# A nanobody at the strand and helix surface of acylphosphatase

This site on acylphosphatase poses a mixed chemical problem. A strand offers backbone groups for hydrogen bonding, and beside it, towards a helix, hydrophobic side chains lie among acidic and basic ones. A binder has to cover the nonpolar surface while leaving the charges either paired or in water.

Target sequence: MKTLLVRISGKVQGVWYRGWTVETAKGLGLAGWVRNRADGTVEALFHGPEAAVEAMLIACRGGPPSARVDDLRVTPVAAPDQPGFSQKPSL

Starting nanobody (VHH) sequence: QLQLQESGPGLVKPSETLSLTCTVSGGSVLVSGYSSGWIRQPPGKGLEWIGDIYSHRIKLYNPSLENRVTISVDTSKNQFSLKLSSVTAADTAVYYCARSKSRFGPSLDFDVRGQGTLVTVSS

Here is the predicted structure of the unmutated complex.
């Protein structure tokens, strides 16, 4: 099991990134969350089997069709408190 | 043969930025299935993982250093680099660049490592 916090930079807000993230993470069986940040980035937490988390990060390099992903900055973190995958309020 | 060599200043003043470059020879800096990364060993202590860059340009960082560390790659020079900002005496260590199989997590288990370069943070 891996838990990674991801900050995604580029043209990633207003392009359905969060909705796409929820669908993709659920399809991979991941727990966690996704949200917008005030600095224009998307922040996400992914928790699950190593292969599924890796697949999710690779998918995030592409994102939904309207997105342009410039950078992914990743750190390992503690597992989430709750099961499932959701959108969180923007910060 | 794949070889990695660290270069950069051996002395850095407190509050400044530590900057190192790893030159890769005998292979490419970005290879599918592998990561290129940085580790360090403070005097008298064990190895500490700093961070990795992967062939997809995903960058994974030690959470204790994340707000001060940046790893970048220059494929035209076959090099990758480390910048660690706002250094203190605690950042004095031997710094190594390394090649590892991709793990998407902290790793001190590497296939190839450089010789290491001592960086001292001192006034």
């Amino acid at each position: 099991m891996k838990t990674l916090l991801v900050r995604i930079s580029g043209k990633v807000q207003g392009v359905w990134y969060r909705g796409w993230t929820v669908e993709t993470a659920k399809g991979l069986g991941l727990a966690g969350w996704v949200r917008n940040r005030a600095d224009g980035t998307v922040e996400a937490l992914f928790h699950g089997p190593e292969a599924a988390v890796e697949a999710m990060l690779i998918a995030c390099r592409g994102g939904p069709p309207s997105a342009r992903v410039d950078d992914l900055r990743v750190t390992p973190v503690a597992a989430p408190d709750q099961p499932g995958f959701s959108q969180k309020p923007s910060l | 043969q794949l070889q990695l060599q660290e270069s950069g200043p051996g002395l850095v003043k407190p509050s400044e930025t530590l900057s190192l470059t790893c030159t890769v020879s005998g292979g490419s800096v970005l290879v599918s299935g592998y990561s290129s990364g940085w580790i360090r060993q403070p005097p008298g202590k064990g190895l500490e993982w700093i961070g990795d860059i992967y062939s997809h340009r995903i960058k994974l960082y030690n959470p204790s250093l994340e707000n001060r560390v940046t790893i970048s790659v220059d494929t035209s020079k076959n090099q990758f680099s480390l910048k660690l900002s706002s250094v203190t005496a605690a950042d004095t260590a031997v710094y190594y660049c390394a090649r590892s199989k991709s793990r998407f997590g902290p790793s001190l288990d590497f296939d190839v490592r450089g010789q290491g370069t001592l960086v001292t943070v001192s006034s």

Every structure and binding outcome described here is computed rather than measured. Numbering is sequential along each chain and follows no antibody scheme.

In the starting design, which is the first lead, CDR2 runs along the target strand: binder K59 and Y61 pair with its backbone, and framework E66 forms a salt bridge with target R73. CDR3 places F104 against the target helix. Each candidate is made from the current lead and compared with it, and its changes are carried forward only if it becomes the lead.

## The nonpolar surface between strand and helix

Candidate 1 changes L to D at position 60 and F to S at position 104. In the lead, L60 rests on target V74, T75 and P76, while F104 lies against target E54 and L57. Predicted affinity falls sharply, and the nanobody has no reliable placement on the target. Both changes remove hydrophobic surface, and the aspartate would probably be costly to bury, but their effects cannot be separated.

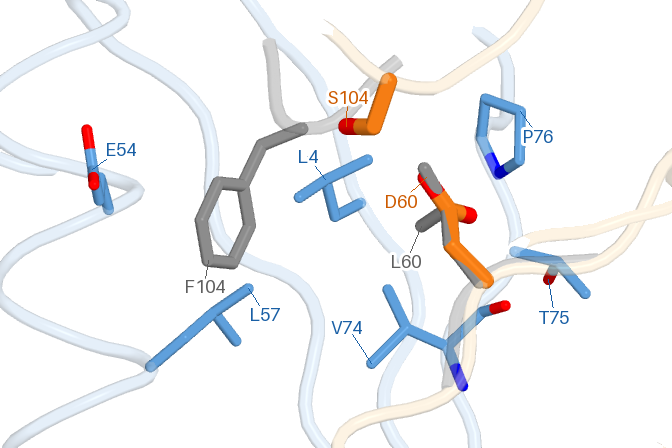
L to D at position 60 and F to S at position 104, overlaid on the earlier pose, with old side chains gray, new ones orange and target residues, including L57 and V74, blue. In every panel, a dashed line is a polar contact in that particular model; the discussion ignores those that don't recur across predictions.

Candidate 2 alters the same residues, which face the target strand and helix respectively, with L to V at position 60 and F to W at position 104. The pair is predicted to boost binding and becomes the current lead. V60 touches only target V74, whereas W104 retains target E54 and L57 and extends to L4 and E50. The broader indole ring plausibly covers more of the surface, with the smaller valine either helping or simply being tolerated.

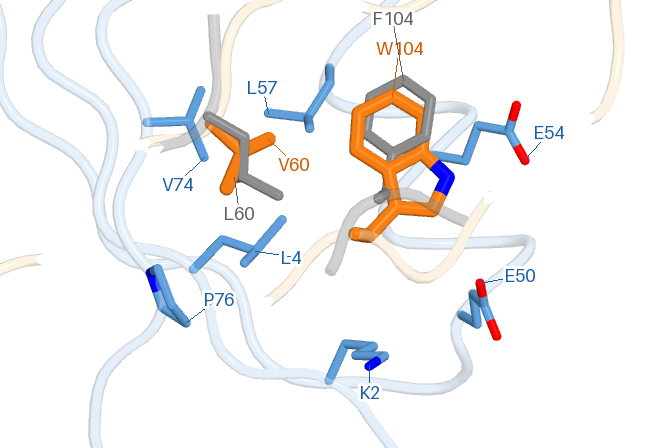
F to W at position 104 and L to V at position 60, with target L4, E50, E54, L57 and V74.

Candidate 3 introduces I to W at position 58 and Y to E at position 61. Binder I58 contacts target L57 and R61; Y61 leans on target R73 and pairs with the backbone of target V74. This candidate is predicted to bind far worse, and its pose is uncertain. Tryptophan may crowd the helix, while glutamate gives up the flat ring that lies along the target arginine.

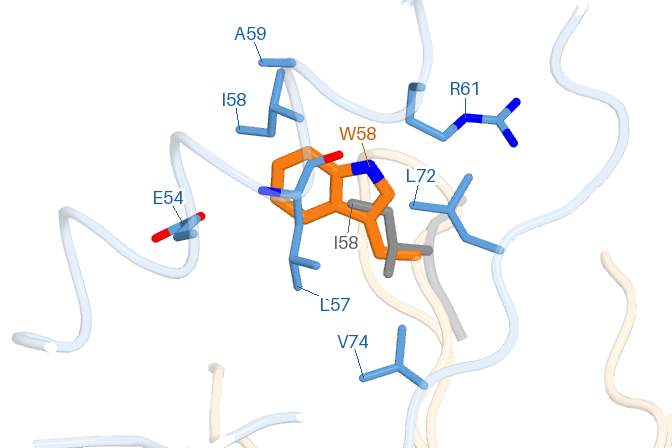
I to W at position 58, overlaid on the earlier pose near target L57, R61 and L72.

In candidate 4, H to K at position 56 accompanies G to M at position 105. H56 sits against target I58, and G105 only grazes target P76. The result is much inferior by the score, with no dependable model of the complex. A charge beside the target isoleucine may be unfavorable, or CDR3 may need the backbone freedom of glycine.

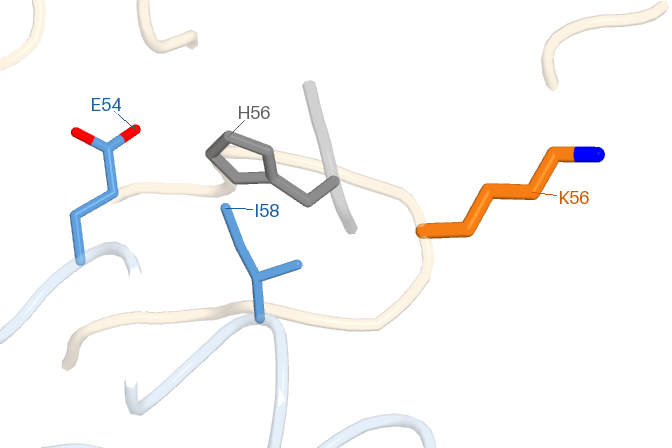
H to K at position 56, overlaid on the earlier pose beside target E54 and I58.

Candidate 5 combines H to W at position 56 with W to K at position 104. The histidine touches target I58, and the original tryptophan covers target L4, E50, E54 and L57. Together the changes are predicted to diminish binding greatly, and no clear pose emerges. Although lysine could in principle pair with the glutamates, it is probably a poor substitute for a ring over the leucines.

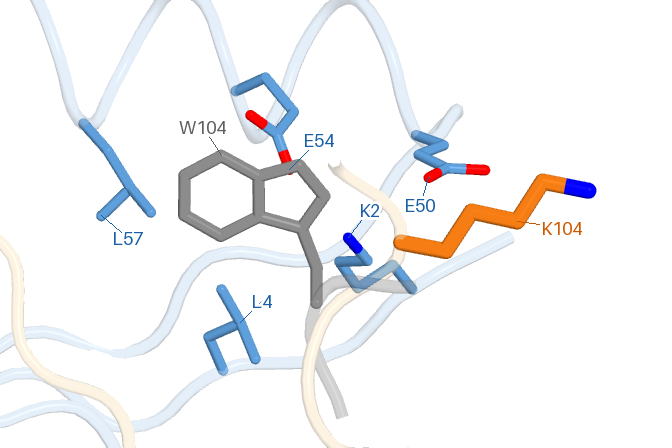
W to K at position 104, with target L4, E50, E54 and L57.

Candidate 6 carries I to V at position 58, shortening a side chain that meets target L57 and R61, and W to H at position 104, shrinking the ring over target L4 and L57. Predicted affinity drops steeply, leaving the binding geometry unresolved. Both changes reduce the nonpolar cover around target L57, and histidine, though aromatic, may be too small and polar for this patch.

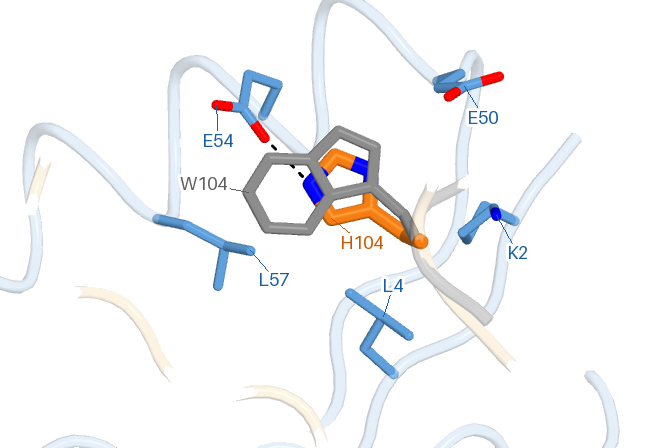
W to H at position 104, facing target L4, E50, E54 and L57.

## The charged rim and adjoining loop contacts

Candidate 7 changes I to M at position 58 and K to V at position 59. Binder I58 lies against target L57 and R61, while K59 forms a salt bridge with target D71 and a backbone hydrogen bond with target V74. Binding is predicted to be much weaker, and the nanobody cannot be placed with confidence. Valine cannot supply the salt bridge, and flexible methionine may fit less well than isoleucine; either could contribute.

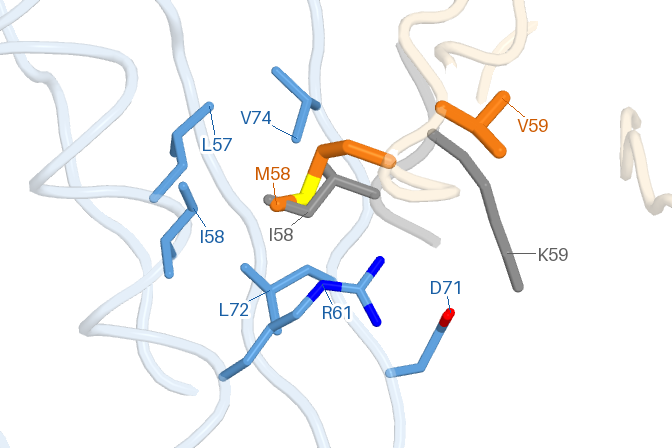
I to M at position 58 and K to V at position 59, with target L57, R61, D71 and V74.

Candidate 8 makes two changes in CDR3, S to R at position 102 and W to R at position 104. S102 has only a glancing contact with target E50, whereas W104 spans target L4, E50, E54 and L57. By the score this candidate is far inferior, and it yields no trustworthy pose. Positive charge near the acidic helix apparently does not make up for losing the indole.

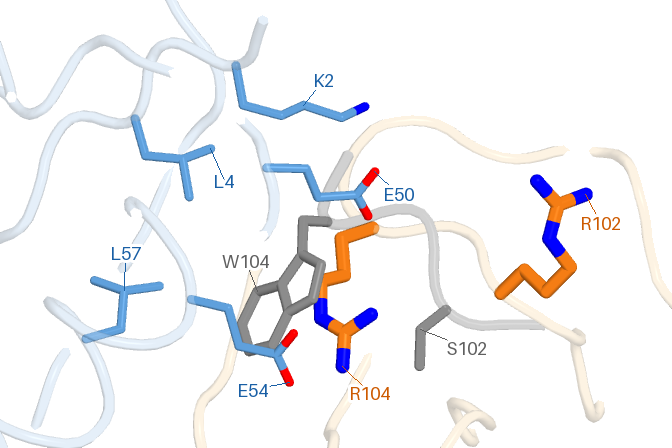
S to R at position 102 and W to R at position 104, overlaid on the earlier pose near target L4, E50, E54 and L57.

Candidate 9 pairs S to D at position 55 with K to N at position 59. S55 has no persistent target contact, and K59 engages target D71 and the backbone of target V74. Predicted affinity rises, making this the current lead. D55 also lacks a steady partner. N59 keeps the backbone bond but loses the salt bridge, and binder I58 no longer touches target R61. These contacts do not explain the gain.

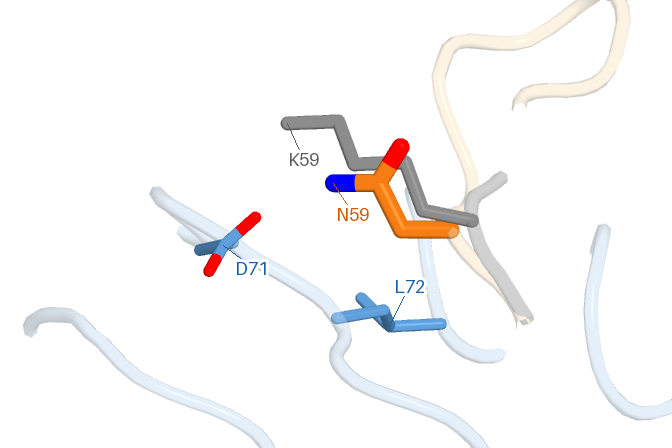
K to N at position 59, beside target D71 and L72.

Candidate 10 has H to M at position 56 and P to V at position 106. In the current lead, H56 touches target I58 and makes a backbone hydrogen bond to target R61, while P106 rests on target P76. The changes are predicted to diminish binding severely, with no settled pose. Replacing proline may loosen CDR3 near W104, although loss of the histidine could also matter.

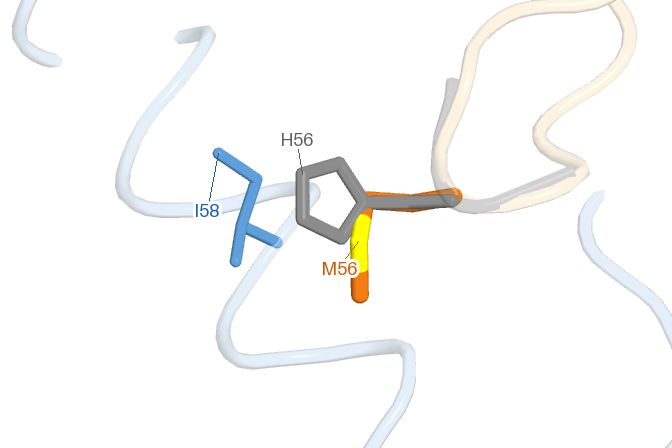
H to M at position 56, next to target I58.

Candidate 11 changes Y to G at position 61 and P to I at position 106. The tyrosine contacts target R73 and the V74 backbone, and the proline meets target P76. This design is predicted to bind far worse, and its orientation on the target is undetermined. Glycine can still form backbone hydrogen bonds, so lost side-chain packing and greater flexibility at both positions are the likelier causes.

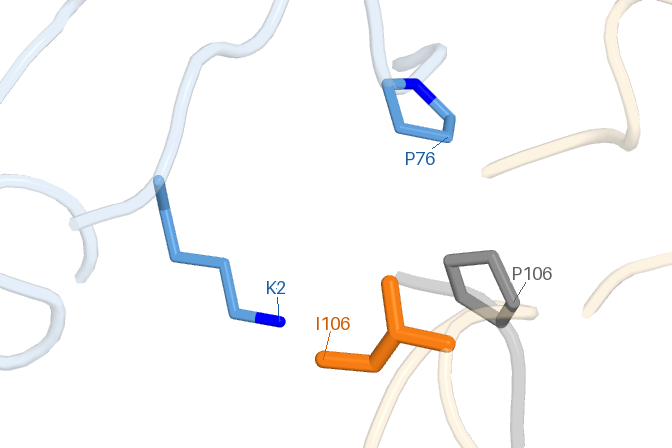
P to I at position 106, overlaid on the earlier pose with target K2 and P76.

Candidate 12 introduces N to K at position 59 and S to K at position 102. N59 holds only the backbone of target V74, and S102 brushes target E50. Predicted affinity rises substantially, and this becomes the current lead, retaining D55, V60 and W104.

K59 regains the salt bridge to target D71 and pairs with the backbone of target L72 and V74, while K102 forms a salt bridge with target E54. Nearby, D55 now pairs with target R61, and binder R57 hydrogen bonds to that arginine's backbone despite their like charges. Packing is lost between binder H56 and target I58, binder I58 and target L57, and binder P106 and target P76. Better charge matching around the rim probably outweighs these losses, though neither lysine can be credited alone.

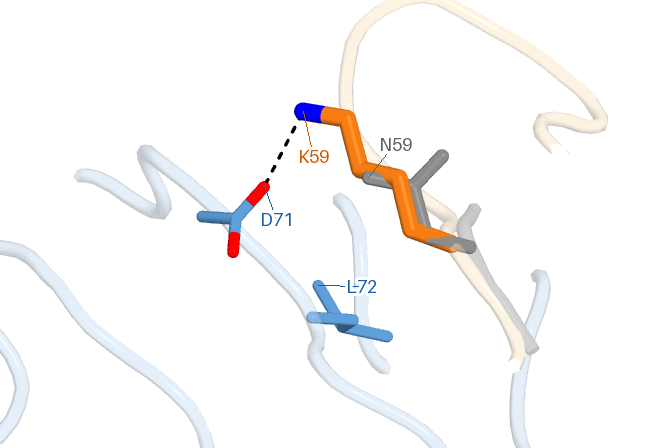
N to K at position 59, with target D71 and L72.

## Around target R61 and R73

Candidate 13 combines Y to W at position 61 with K to F at position 102. Y61 lies along target R73 and bonds to the target V74 backbone; K102 pairs with target E54. The combination is far inferior by the score and gives no reliable pose. Phenylalanine cannot replace the lysine's salt bridge, and the larger ring at position 61 may impose a cost of its own.

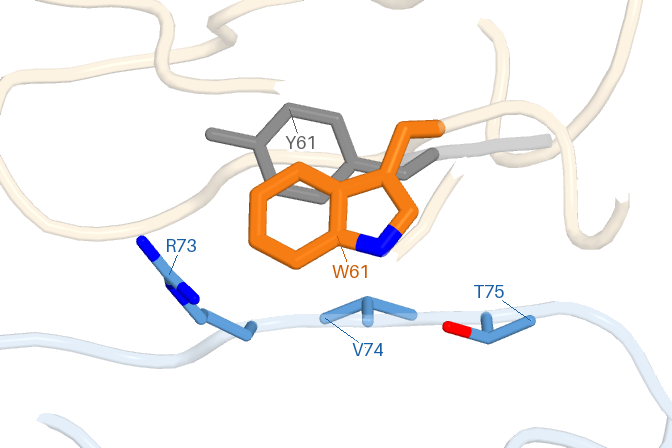
Y to W at position 61, alongside target R73, V74 and T75.

Candidate 14 carries R to E at position 57 and Y to E at position 61. Binder R57 lies against target R61 and D70 and hydrogen bonds to the backbone of target R61 and L72; Y61 engages target R73 and V74. Predicted affinity falls a long way. E57 and E61 form salt bridges with target R61 and R73 respectively, but their positions lose the backbone bonds to the strand, and D55 loses its own bridge to target R61. The new charge pairs seem to be a poor exchange for that network.

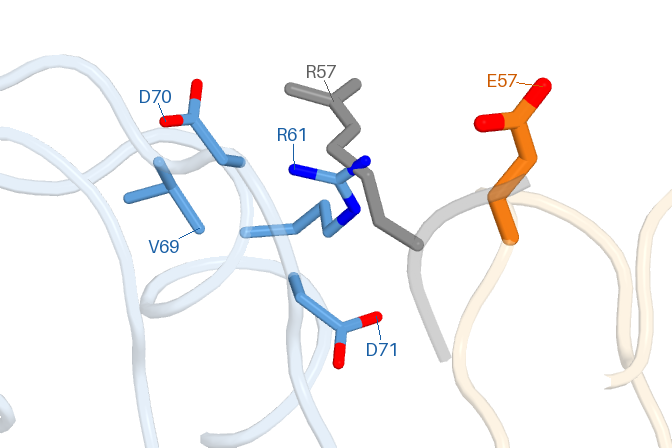
R to E at position 57, with target R61, D70 and D71.

Candidate 15 changes R to Y at position 57 and Y to W at position 61, replacing the arginine that meets target R61, D70 and L72 and the tyrosine that meets target R73 and V74. It is predicted to bind much worse. Both new residues preserve strand pairing and rest on the target arginines. However, Y57 lacks the contact with target D70 and the bond to the target R61 backbone, and framework E66 loses its salt bridge and hydrogen bond to target R73. Backbone pairing appears insufficient without the surrounding polar contacts.

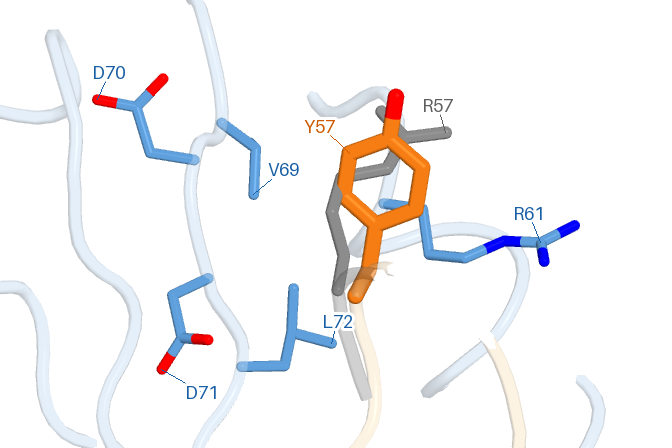
R to Y at position 57, near target R61, D70 and L72.

In candidate 16, R to K at position 57 comes with K to A at position 102. The arginine contacts target R61, D70 and L72, and the original lysine bridges to target E54. These changes are predicted to diminish binding strongly. K57 finds no stable partner, A102 scarcely reaches target E50, and the bridge from D55 to target R61 disappears, as does the W104 contact with target L4. Position 57 may need arginine's reach and hydrogen bonding more than its charge, although the lost bridge at position 102 could account for much of the decline.

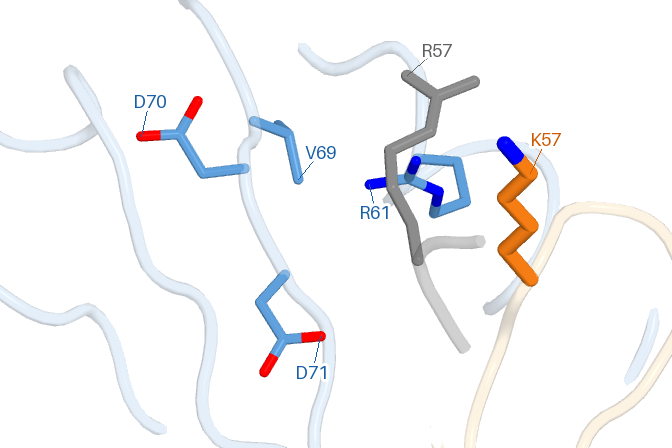
R to K at position 57, beside target R61, D70 and D71.

## Around target L4 and L57

Candidate 17 introduces V to Y at position 60 and R to H at position 103. V60 touches target V74, and R103 makes a backbone hydrogen bond to target K2. Predicted affinity is far lower. Y60 reaches target L57 as well as V74, while H103 has no steady contact and W104 takes over the bond to target K2. Binder Y54 and I58 gain contacts on the helix, but W49 leaves target P76 and R57 leaves target D70. The bulky tyrosine may shift the interface, though the contacts give no clear explanation.

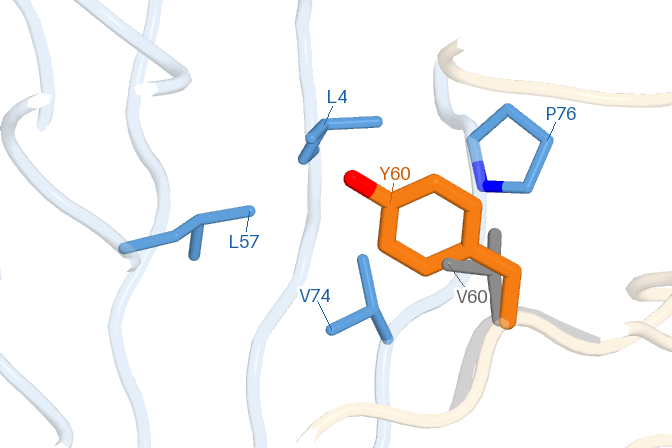
V to Y at position 60, among target L4, L57, V74 and P76.

Candidate 18 has K to R at position 59 and W to Y at position 104. K59 binds target D71 and the strand backbone, and W104 now covers target L4, E54 and L57. This candidate is predicted to bind worse. Both replacements preserve those contacts, and Y104 adds a hydrogen bond to target E54. The contacts therefore do not account for the decline, although the smaller ring might bury less nonpolar surface.

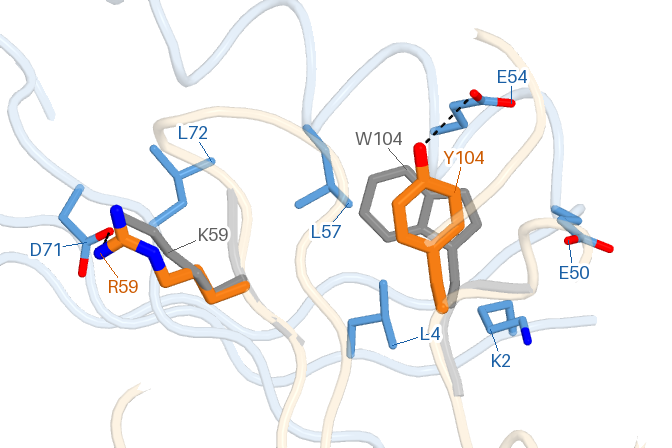
W to Y at position 104 and K to R at position 59, with target L4, E54, L57 and D71.

Candidate 19 changes I to D at position 58 and W to I at position 104. Binder I58 sits against target R61 and L72, and W104 against target L4, E54 and L57. Predicted affinity falls heavily, and no credible pose remains. Aspartate may suit the target leucine poorly even with an arginine nearby, and isoleucine, though hydrophobic, lacks the broad face of tryptophan.

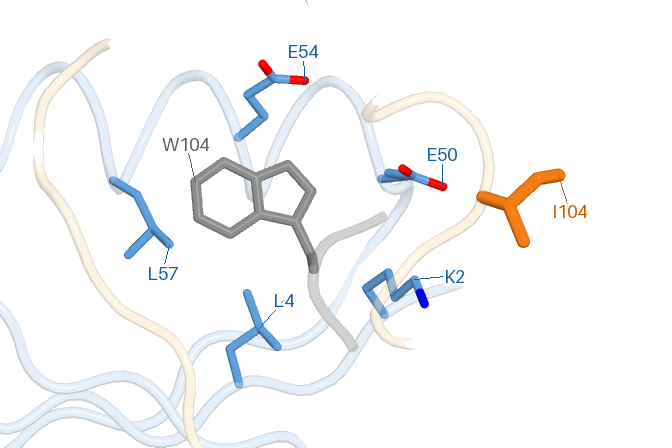
W to I at position 104, overlaid on the earlier pose near target L4, E54 and L57.

## The interface as a whole

Candidate 12 is the best design overall, with a confidently modelled interface and much better predicted binding than the start. It carries S to D at position 55, L to V at position 60, S to K at position 102 and F to W at position 104. Position 59 has returned to its original lysine.

Final sequence: QLQLQESGPGLVKPSETLSLTCTVSGGSVLVSGYSSGWIRQPPGKGLEWIGDIYDHRIKVYNPSLENRVTISVDTSKNQFSLKLSSVTAADTAVYYCARSKKRWGPSLDFDVRGQGTLVTVSS

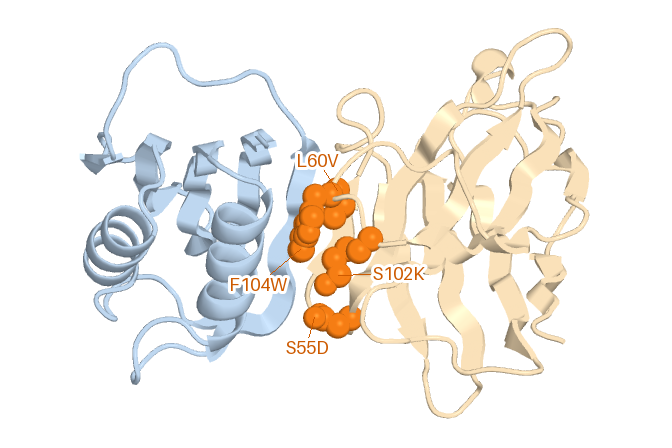
The final complex, with the target pale blue, the binder pale orange and side chains that differ from the start as orange spheres.

The predictions favor a binder whose backbone at positions 57, 59 and 61 pairs with target L72 and V74, supported by framework contacts with target R73, T75 and P76. Beside this pairing they favor a broad aromatic side chain, W104, over target L4 and L57, compact hydrophobic residues at positions 58 and 60, and tyrosine at position 61 against target R73. Around the rim, the preferred design matches binder D55 to target R61, K59 to target D71 and K102 to target E54, and keeps arginine at position 57 to reach the target backbone.

The same predictions argue against small, charged or aliphatic replacements for W104, aspartate or a bulky ring at position 60, and new salt bridges gained at the expense of strand pairing. They also suggest keeping binder H56, I58, G105 and P106. Because every candidate carries paired changes, these preferences are better supported as combinations than as rules for single positions.